Fitting an antibody to a basic patch on a FAM102A-like protein

A protein surface crowded with lysine and arginine is an awkward thing to grip. Its charged side chains are long, flexible and comfortable in water, so a binder must replace whatever hydration it takes away. The site here, on a FAM102A-like protein from Bilateria, spreads such residues across beta strands, alongside some hydrophobic side chains and a glycine-rich loop.

The target, possibly a single domain of the protein, is: MKKKRFKFQVNFSLEELSSVPFVNGIIFSKVRLLDGGGFSDISTREEVNNHRVKWNTKFCFHCKMSANASTGILDPCMCRVSVRK

The binder is an antibody Fv, which starts as: VH: DVQLQESGPSLVKPSQTLSLTCSVTGDSDTDDIYSWIRKFPGNRLEYMGYVTDDGSTYYNPSLKSRISITRDTSKNQYYLDLNSVTTEDTATYYCANGSFDYWGQGTLVTVSA VL: DIVLTQSPATLSVTPGNSVSLSCRASQSVNTLLHWYQQKSHESPRLLIKYASQSLSGIPSRFSGSGSGTDFTLSINSVETEDFGMYFCQQTSDDHSTFGGGTKLEIK

In silico complex, binder last:
């Protein structure tokens, strides 16, 4: 079976976090691509309001993914989102 | 409040290895990606490569035979080794984080006999 | 390599006037194009990311536009502190590349 590599642009929107276990503070998120390329970036820093945080932050990055040439099914590609204070 | 600072020798002789350290302080977050970039006389910037938190690397193909980027997680330090330097490697060397929103101050390395 | 061609190489402007700086890519980089300012003896300062995304702490007179291969950094009403070098950078590949720069100087 042959593997074929494709390059994608990923448009990732980090909109909000709900059910935050605290009522105040300023938090942000870090988005890190673990496979397929070297991407790392952070969201805006936003206040917790009513146990919610709304970032509405857009990220763009490339990701190189392999696929089975005969089925077209992509191998998994992992991305980590970390919520930070 | 991440702070990056490059350190190492300012003068290196041709054919030697240029070795620099990037020290990261402020935030204790160690899961970022760190890059090395250099600026030649004449204001040309060249991306050299990166190292990830798990030690994976990427190197600019023009440097691949001579470059090594490594890390020491316990010290939050990142290292650049460039072998077999020539006068054309004279540049200001910068480290930067993965999003490029934090850069070190840069260190000028002159390669001359 | 993805070559980024910046023009003009030098741009002379009277403070208060507006300018546009061009960055053209040798192949599509979608929106993965970023703009930096670098003044003498300083590190590069990120101005615009993802072609048009403004950043906290950057004056609103800086704006970016474009996608694919043709990108523009606009500076409305240039101020004296804006003089220096401007670079574009693409990150559509692990082999990131920079443009050759545009020097913005007083007329």
């Amino acid at each position: 079976m042959k593997k074929k590599r494709f390059k994608f642009q990923v448009n990732f929107s980090l909109e909000e976090l709900s059910s935050v276990p605290f009522v105040n503070g300023i938090i942000f998120s870090k988005v890190r691509l673990l496979d397929g390329g070297g991407f790392s970036d952070i969201s805006t820093r936003e206040e917790v309001n009513n146990h919610r945080v709304k970032w509405n932050t857009k990220f763009c990055f490339h990701c190189k993914m392999s696929a089975n040439a005969s089925t077209g099914i992509l191998d998994p590609c992992m991305c980590r989102v970390s919520v930070r204070k | 409040d991440v702070q990056l600072q490059e350190s190492g020798p300012s003068l290196v002789k041709p054919s030697q290895t240029l070795s620099l350290t990037c020290s990261v302080t402020g935030d204790s977050d160690t899961d970022d990606i760190y890059s090395w970039i250099r600026k030649f006389p004449g204001n040309r910037l060249e991306y050299m490569g990166y190292v990830t938190d798990d030690g994976s690397t990427y190197y600019n193909p023009s440097l691949k035979s001579r470059i090594s980027i490594t890390r020491d997680t316990s010290k939050n330090q990142y290292y650049l080794d460039l072998n077999s330097v020539t006068t054309e490697d004279t540049a200001t060397y910068y480290c930067a984080n993965g999003s490029f929103d934090y850069w070190g101050q840069g260190t000028l390395v002159t390669v001359s006999a | 390599d993805i070559v980024l061609t910046q023009s003009p190489a030098t741009l002379s402007v009277t403070p208060g006037n507006s300018v546009s700086l061009s960055c053209r890519a040798s192949q599509s980089v979608n929106t993965l194009l970023h703009w930096y300012q670098q003044k003498s003896h300083e590190s590069p300062r990120l101005l615009i990311k993802y072609a048009s995304q403004s950043l906290s702490g950057i004056p609103s007179r800086f704006s970016g536009s474009g996608s694919g291969t043709d990108f523009t950094l606009s500076i409305n009403s240039v101020e004296t502190e804006d003089f220096g070098m401007y670079f574009c950078q693409q990150t559509s590949d692990d082999h990131s590349t920079f443009g050759g720069g545009t020097k913005l100087e007083i007329k």

All structures here are predictions, and every binding outcome is computed from them rather than measured. H: and L: mark the antibody's heavy and light chains, each numbered sequentially rather than by an antibody scheme, and residues without a prefix belong to the target. Each round makes one or more swaps in the parent sequence, the best design so far, and is judged against it.

Round 1 tries H:G98P in CDR-H3, and computed binding goes down sharply. The glycine only grazes Ser40, yet with proline the model cannot place the antibody reliably. Proline restricts the backbone and removes its amide hydrogen, so the loop may be unable to hold its shape.

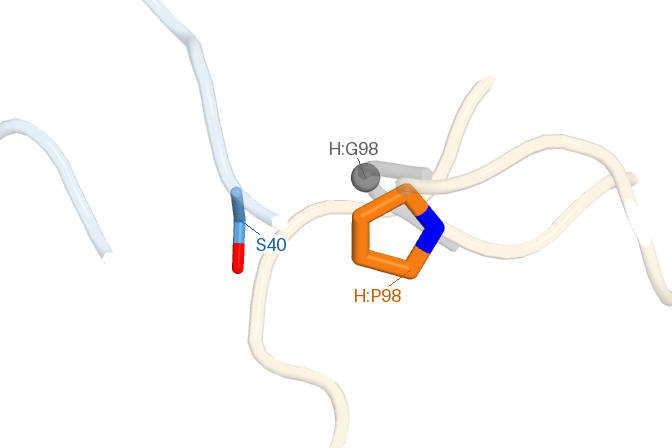
H:G98P beside Ser40, with the old side chain gray, the new one orange and target residues blue, as in all the close-ups. Here and below, any dashes link polar atoms that lie close in one sampled model; the discussion ignores those that don't recur across predictions.

In round 2, H:Y50T is predicted to be very harmful. H:Tyr50, in CDR-H2, rests against Gly38 and hydrogen-bonds to its backbone, while the variant has no dependable binding mode. Threonine also has a hydroxyl, but probably holds it too close to the main chain to reach the target's loop.

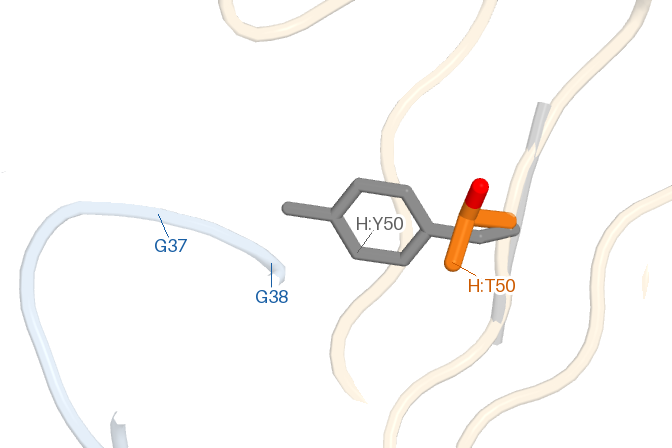
H:Y50T laid onto the parent's pose, near Gly37 and Gly38.

Round 3 reverses a charge in CDR-L3 with L:D94K, and predicted affinity decreases steeply. The aspartate hydrogen-bonds to His62 and the backbone of Gly38, whereas the lysine variant finds no convincing placement. A lysine side chain cannot accept hydrogen bonds, and it would bring positive charge close to Lys64.

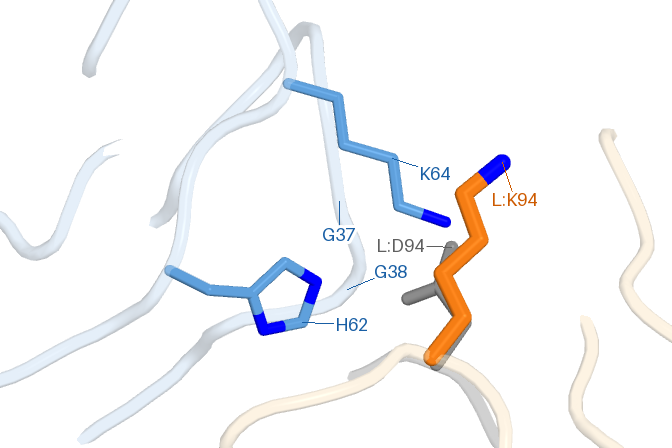
L:D94K laid onto the parent's pose, with Gly37, Gly38, His62 and Lys64.

Round 4 pairs H:I33S with L:K49N, making the antibody far less likely to bind, by the model. H:Ile33 in CDR-H1 lies against Arg32, Gly38 and Phe39, and the framework residue L:Lys49 forms a salt bridge with Asp41. The variant gives up both hydrophobic bulk and a matched charge, and its position becomes uncertain. Either loss could be responsible.

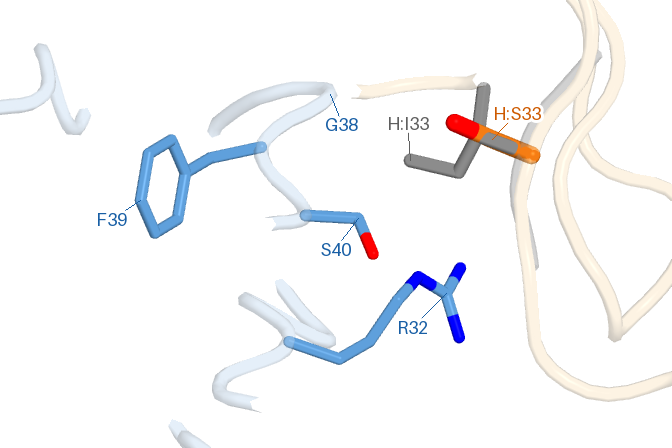
H:I33S laid onto the parent's pose, by Arg32, Gly38, Phe39 and Ser40.

H:Y50F, in round 5, is expected to hurt badly. Phenylalanine keeps the ring that sits on Gly38 and lacks only the hydroxyl, yet no trustworthy complex emerges. This suggests that the hydrogen bond to the Gly38 backbone is an important part of what tyrosine offers.

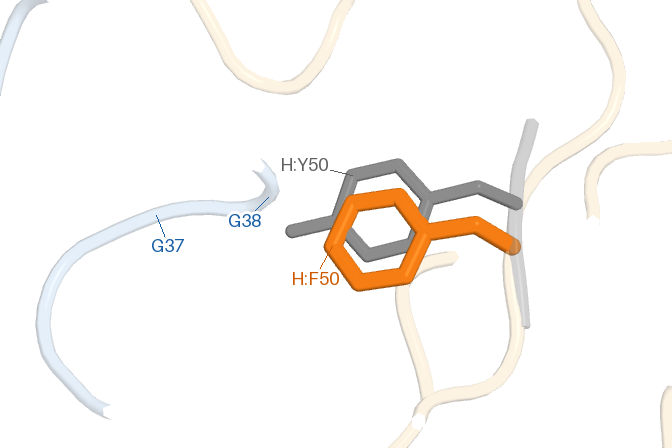
H:Y50F next to Gly37 and Gly38.

With L:S92Y in round 6, computed binding goes down. This CDR-L3 serine uses its backbone to hydrogen-bond with Lys7 and His62, and the tyrosine variant does not dock convincingly. Tyrosine has the same backbone atoms, so its bulk may be keeping the loop from approaching closely.

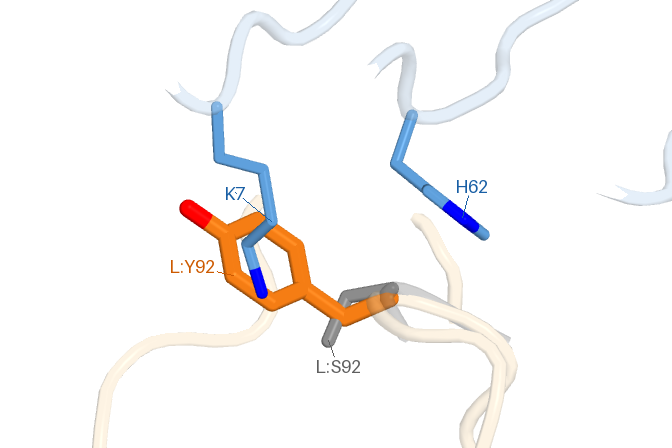
L:S92Y laid onto the parent's pose, with Lys7 and His62.

Round 7 brings H:D101N in CDR-H3, which is predicted to be helpful. Aspartate and asparagine both just brush Ile42, so the contacts do not explain the gain. A neutral amide may simply be easier to accommodate near a hydrophobic side chain. The swap joins the parent sequence.

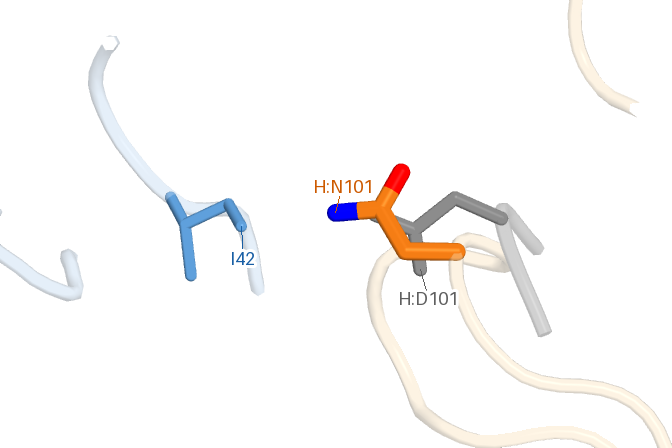
H:D101N near Ile42.

Round 8 combines H:D31E and L:T91S, and predicted affinity is about unchanged. In CDR-H1, H:Asp31 forms salt bridges with Arg32 and Arg80, while the longer glutamate pairs with Arg80 and Arg84. L:Thr91 in CDR-L3 only skims His62, and serine makes no lasting contact. H:Thr52 also settles against Arg32. The arginine cluster seems to offer an acid alternative partners, but neither swap is kept.

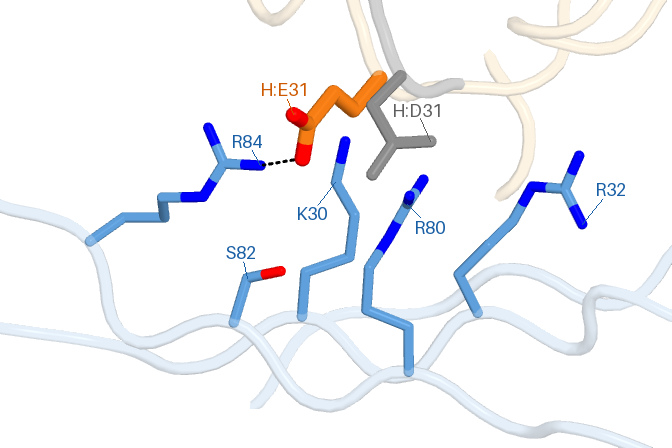
H:D31E among Lys30, Arg32, Arg80 and Arg84.

In round 9, H:Y50I and L:Y50L together are expected to hurt severely. Besides the heavy-chain tyrosine on Gly38, this removes the CDR-L2 tyrosine that hydrogen-bonds to Asp41 and leans on Phe59. Neither new side chain can hydrogen-bond, and the model settles on no clear arrangement. The earlier H:Tyr50 swaps suggest that the heavy-chain change could be enough to explain this.

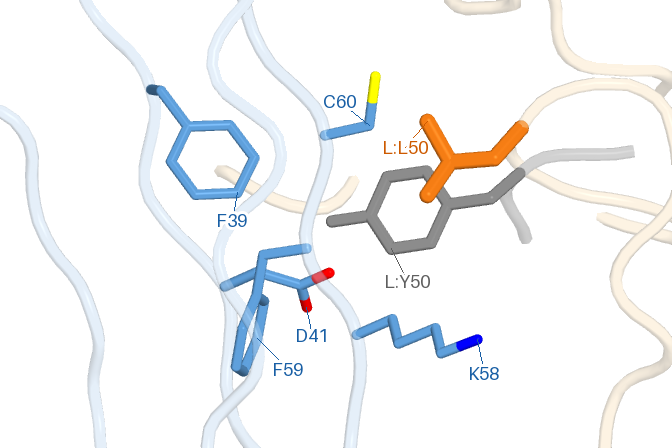
L:Y50L with Phe39, Asp41, Phe59 and Cys60.

Round 10 tests H:D31S with H:D53A, and computed binding goes down a long way. H:Asp31 pairs with Arg32 and Arg80, and H:Asp53 in CDR-H2 also pairs with Arg32. Without them the antibody has no reliable placement. The arginines probably need negative charge opposite them, though the two acids' contributions cannot be separated.

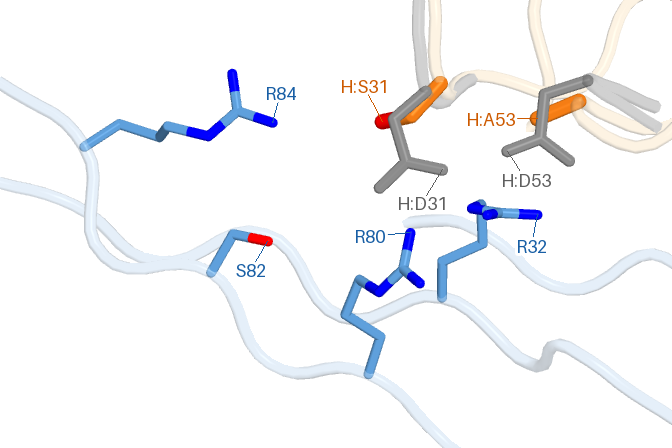
H:D31S and H:D53A facing Arg32, Arg80 and Arg84.

The round 11 swaps, H:D32K and H:Y50E, are predicted to be highly harmful. In the parent, H:Asp32 in CDR-H1 hydrogen-bonds to Ser40 and H:Tyr50 holds Gly38, but the variant yields no credible complex. Lysine would face the like charges of Lys30, Arg32 and Arg80, and glutamate lacks tyrosine's ring and hydroxyl. Either could do the damage.

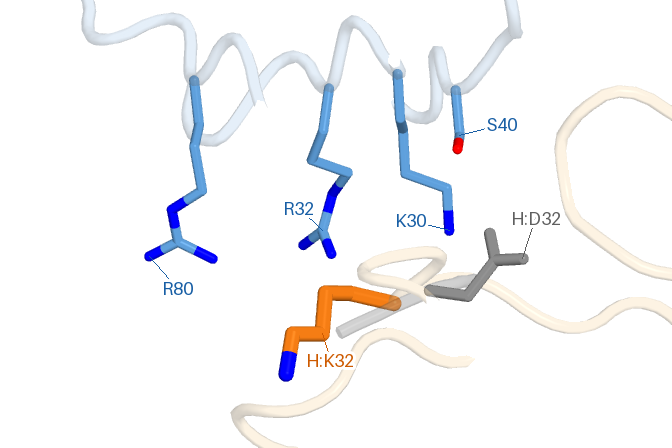
H:D32K laid onto the parent's pose, near Lys30, Arg32, Ser40 and Arg80.

After L:D93G in round 12, the antibody is less likely to bind, by the model. This CDR-L3 aspartate makes only glancing contact with Lys7, His62 and Lys64, and glycine makes none that persists. Elsewhere, L:Asp94 loses its hydrogen bond to Gly38 and L:Leu32 leaves Phe61. Glycine may loosen the loop, as well as removing a charge that suits the nearby lysines.

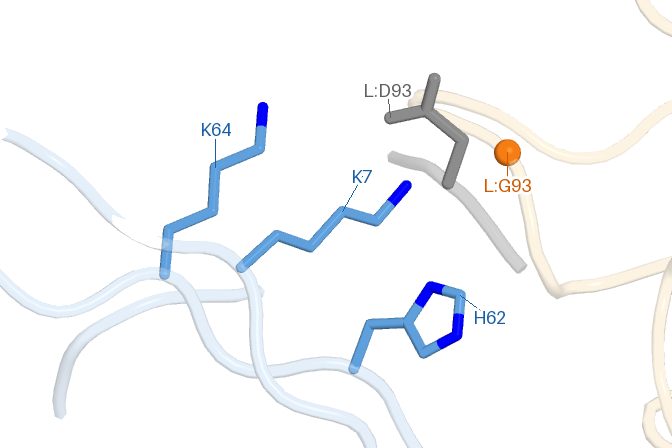
L:D93G with Lys7, His62 and Lys64.

Round 13 puts H:Y50F together with L:Y50R, and predicted affinity decreases. The phenylalanine still rests on Gly38, without the hydrogen bond. The arginine forms a salt bridge with Asp41 in place of tyrosine's hydrogen bond, but gives up Phe59. L:Gln53 also loses its bond to the Lys58 backbone, and H:Asp31 no longer lies against Arg80. The drop is milder than in round 5, but the parent differs too, so arginine cannot be credited.

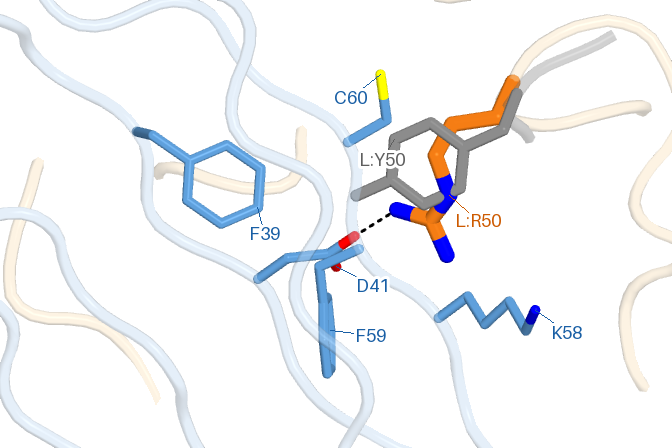
L:Y50R with Asp41, Lys58, Phe59 and Cys60.

L:L32V, in round 14, is predicted to be harmless, with no real gain. The CDR-L1 leucine touches Cys60 and Phe61, while the shorter valine reaches only Cys60. Meanwhile H:Asn101 closes onto Ile42 and L:Asp93 forms a salt bridge with Lys7, perhaps offsetting the loss. The parent sequence keeps leucine.

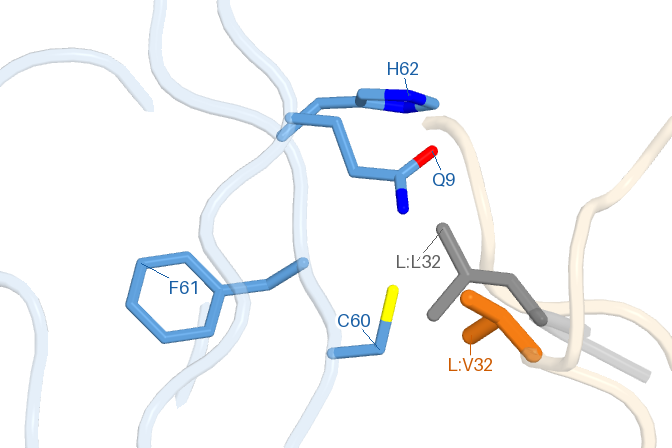
L:L32V beside Gln9, Cys60, Phe61 and His62.

In round 15, H:Y50N is expected to hurt. Asparagine can form hydrogen bonds, but keeps no stable contact with the target where tyrosine both covers and bonds to Gly38. H:Asp27 gains a salt bridge with Arg45, while H:Asp31 stops resting on Arg80. Polarity without tyrosine's reach and flat ring appears insufficient.

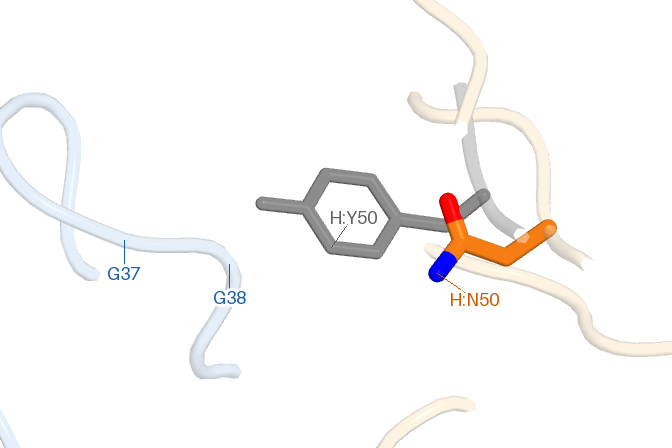
H:Y50N near Gly37 and Gly38.

Round 16 makes H:G98S, and computed binding goes up. Serine sits against Ser40, which glycine only grazes, and the contacts of CDR-H1 shift. H:Thr30 now meets Phe28 and Ile42, H:Asp29 trades its salt bridge with Lys30 for a backbone hydrogen bond, and H:Asp31 lets go of Arg80. A small side chain seems to fill the gap without proline's backbone constraints. The swap is carried forward.

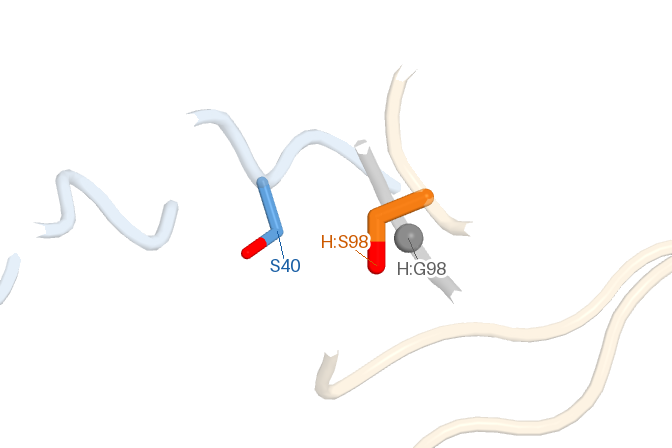
H:G98S beside Ser40.

With H:F100W in round 17, predicted affinity decreases. Neither ring at this CDR-H3 position makes sustained contact with the target. H:Ser99 and L:Tyr50 gain hydrogen bonds to Asp41, and L:Ser92 replaces L:Thr91 in bonding to His62, but H:Thr52 leaves Arg32 and L:Leu32 leaves Gln9. The effect is probably indirect, with the larger ring disturbing the antibody's own packing.

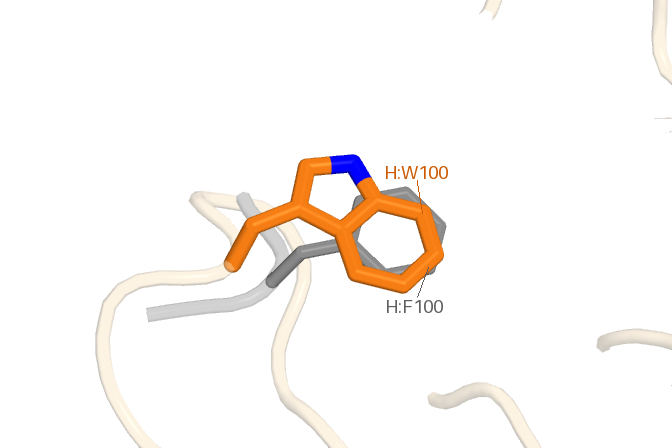
H:F100W, with no target residue close enough to be drawn.

Round 18 joins L:N30F to L:Y50T, and the pair is predicted to be helpful. In CDR-L1, asparagine touches only Gln9, whereas phenylalanine spreads across Lys7, Phe8 and Gln9. In CDR-L2, threonine keeps tyrosine's contact with Cys60 but not with Phe59. The broader coverage by the new ring is a plausible source of the gain, though neither swap is tested alone. Both are kept.

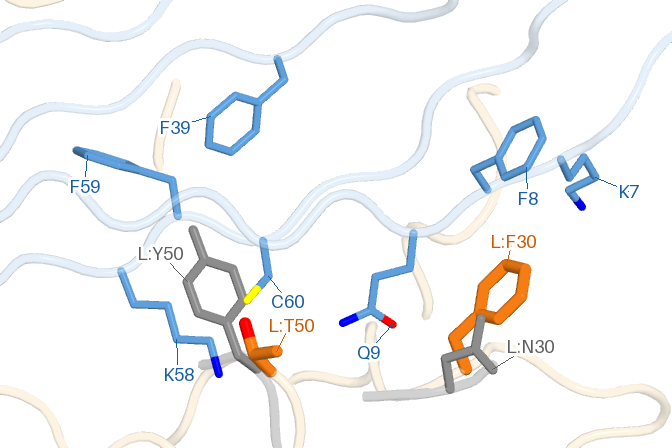
L:N30F and L:Y50T with Lys7, Phe8, Gln9, Phe59 and Cys60.

The best design overall carries H:G98S, H:D101N, L:N30F and L:Y50T. It has a confidently modelled interface and is far more likely to bind than the starting antibody, by the model.

Its sequence is: VH: DVQLQESGPSLVKPSQTLSLTCSVTGDSDTDDIYSWIRKFPGNRLEYMGYVTDDGSTYYNPSLKSRISITRDTSKNQYYLDLNSVTTEDTATYYCANSSFNYWGQGTLVTVSA VL: DIVLTQSPATLSVTPGNSVSLSCRASQSVFTLLHWYQQKSHESPRLLIKTASQSLSGIPSRFSGSGSGTDFTLSINSVETEDFGMYFCQQTSDDHSTFGGGTKLEIK

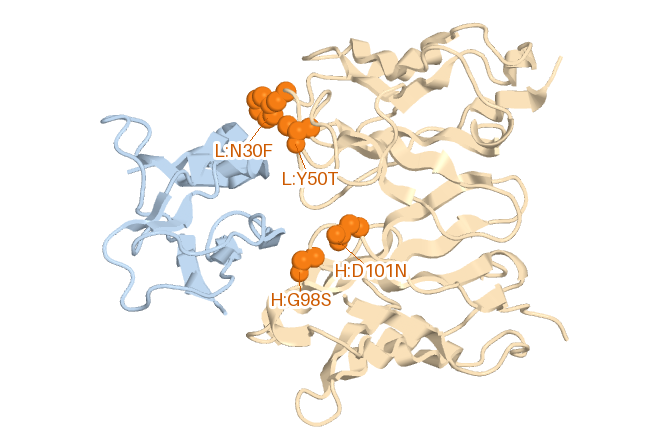
The whole final complex, with the target pale blue, the binder pale orange and the side chains that differ from the start as orange spheres.

For this target, the predictions favor acids opposite the basic residues. In the best design, H:Asp32 and H:Asp53 engage Arg32 and Arg80, with H:Asp32 also reaching Lys30. H:Asp27 meets Arg45, and L:Asp93 meets Lys7 and Lys64. Positive charge has a place opposite Asp41, where L:Lys49 supplies it.

The glycine loop appears to want the most specific chemistry. No tested replacement matches H:Tyr50, whose ring and hydroxyl both suit Gly38. L:Asp94 links that same glycine to His62, and hydrophobic H:Ile33 covers the stretch from Gly38 to Ser40. Around this core, the predictions favor a small serine at H:98, a neutral amide at H:101 and a hydrophobic side chain at L:32, along with the pairing of phenylalanine at L:30 and threonine at L:50.

They argue against stripping the acids that face the arginines or turning interface acids into lysine. They also disfavor proline at H:98, glycine at L:93 and extra bulk at L:92 or H:100, where even a residue with little direct side-chain contact seems to shape how the rest of the antibody meets the target.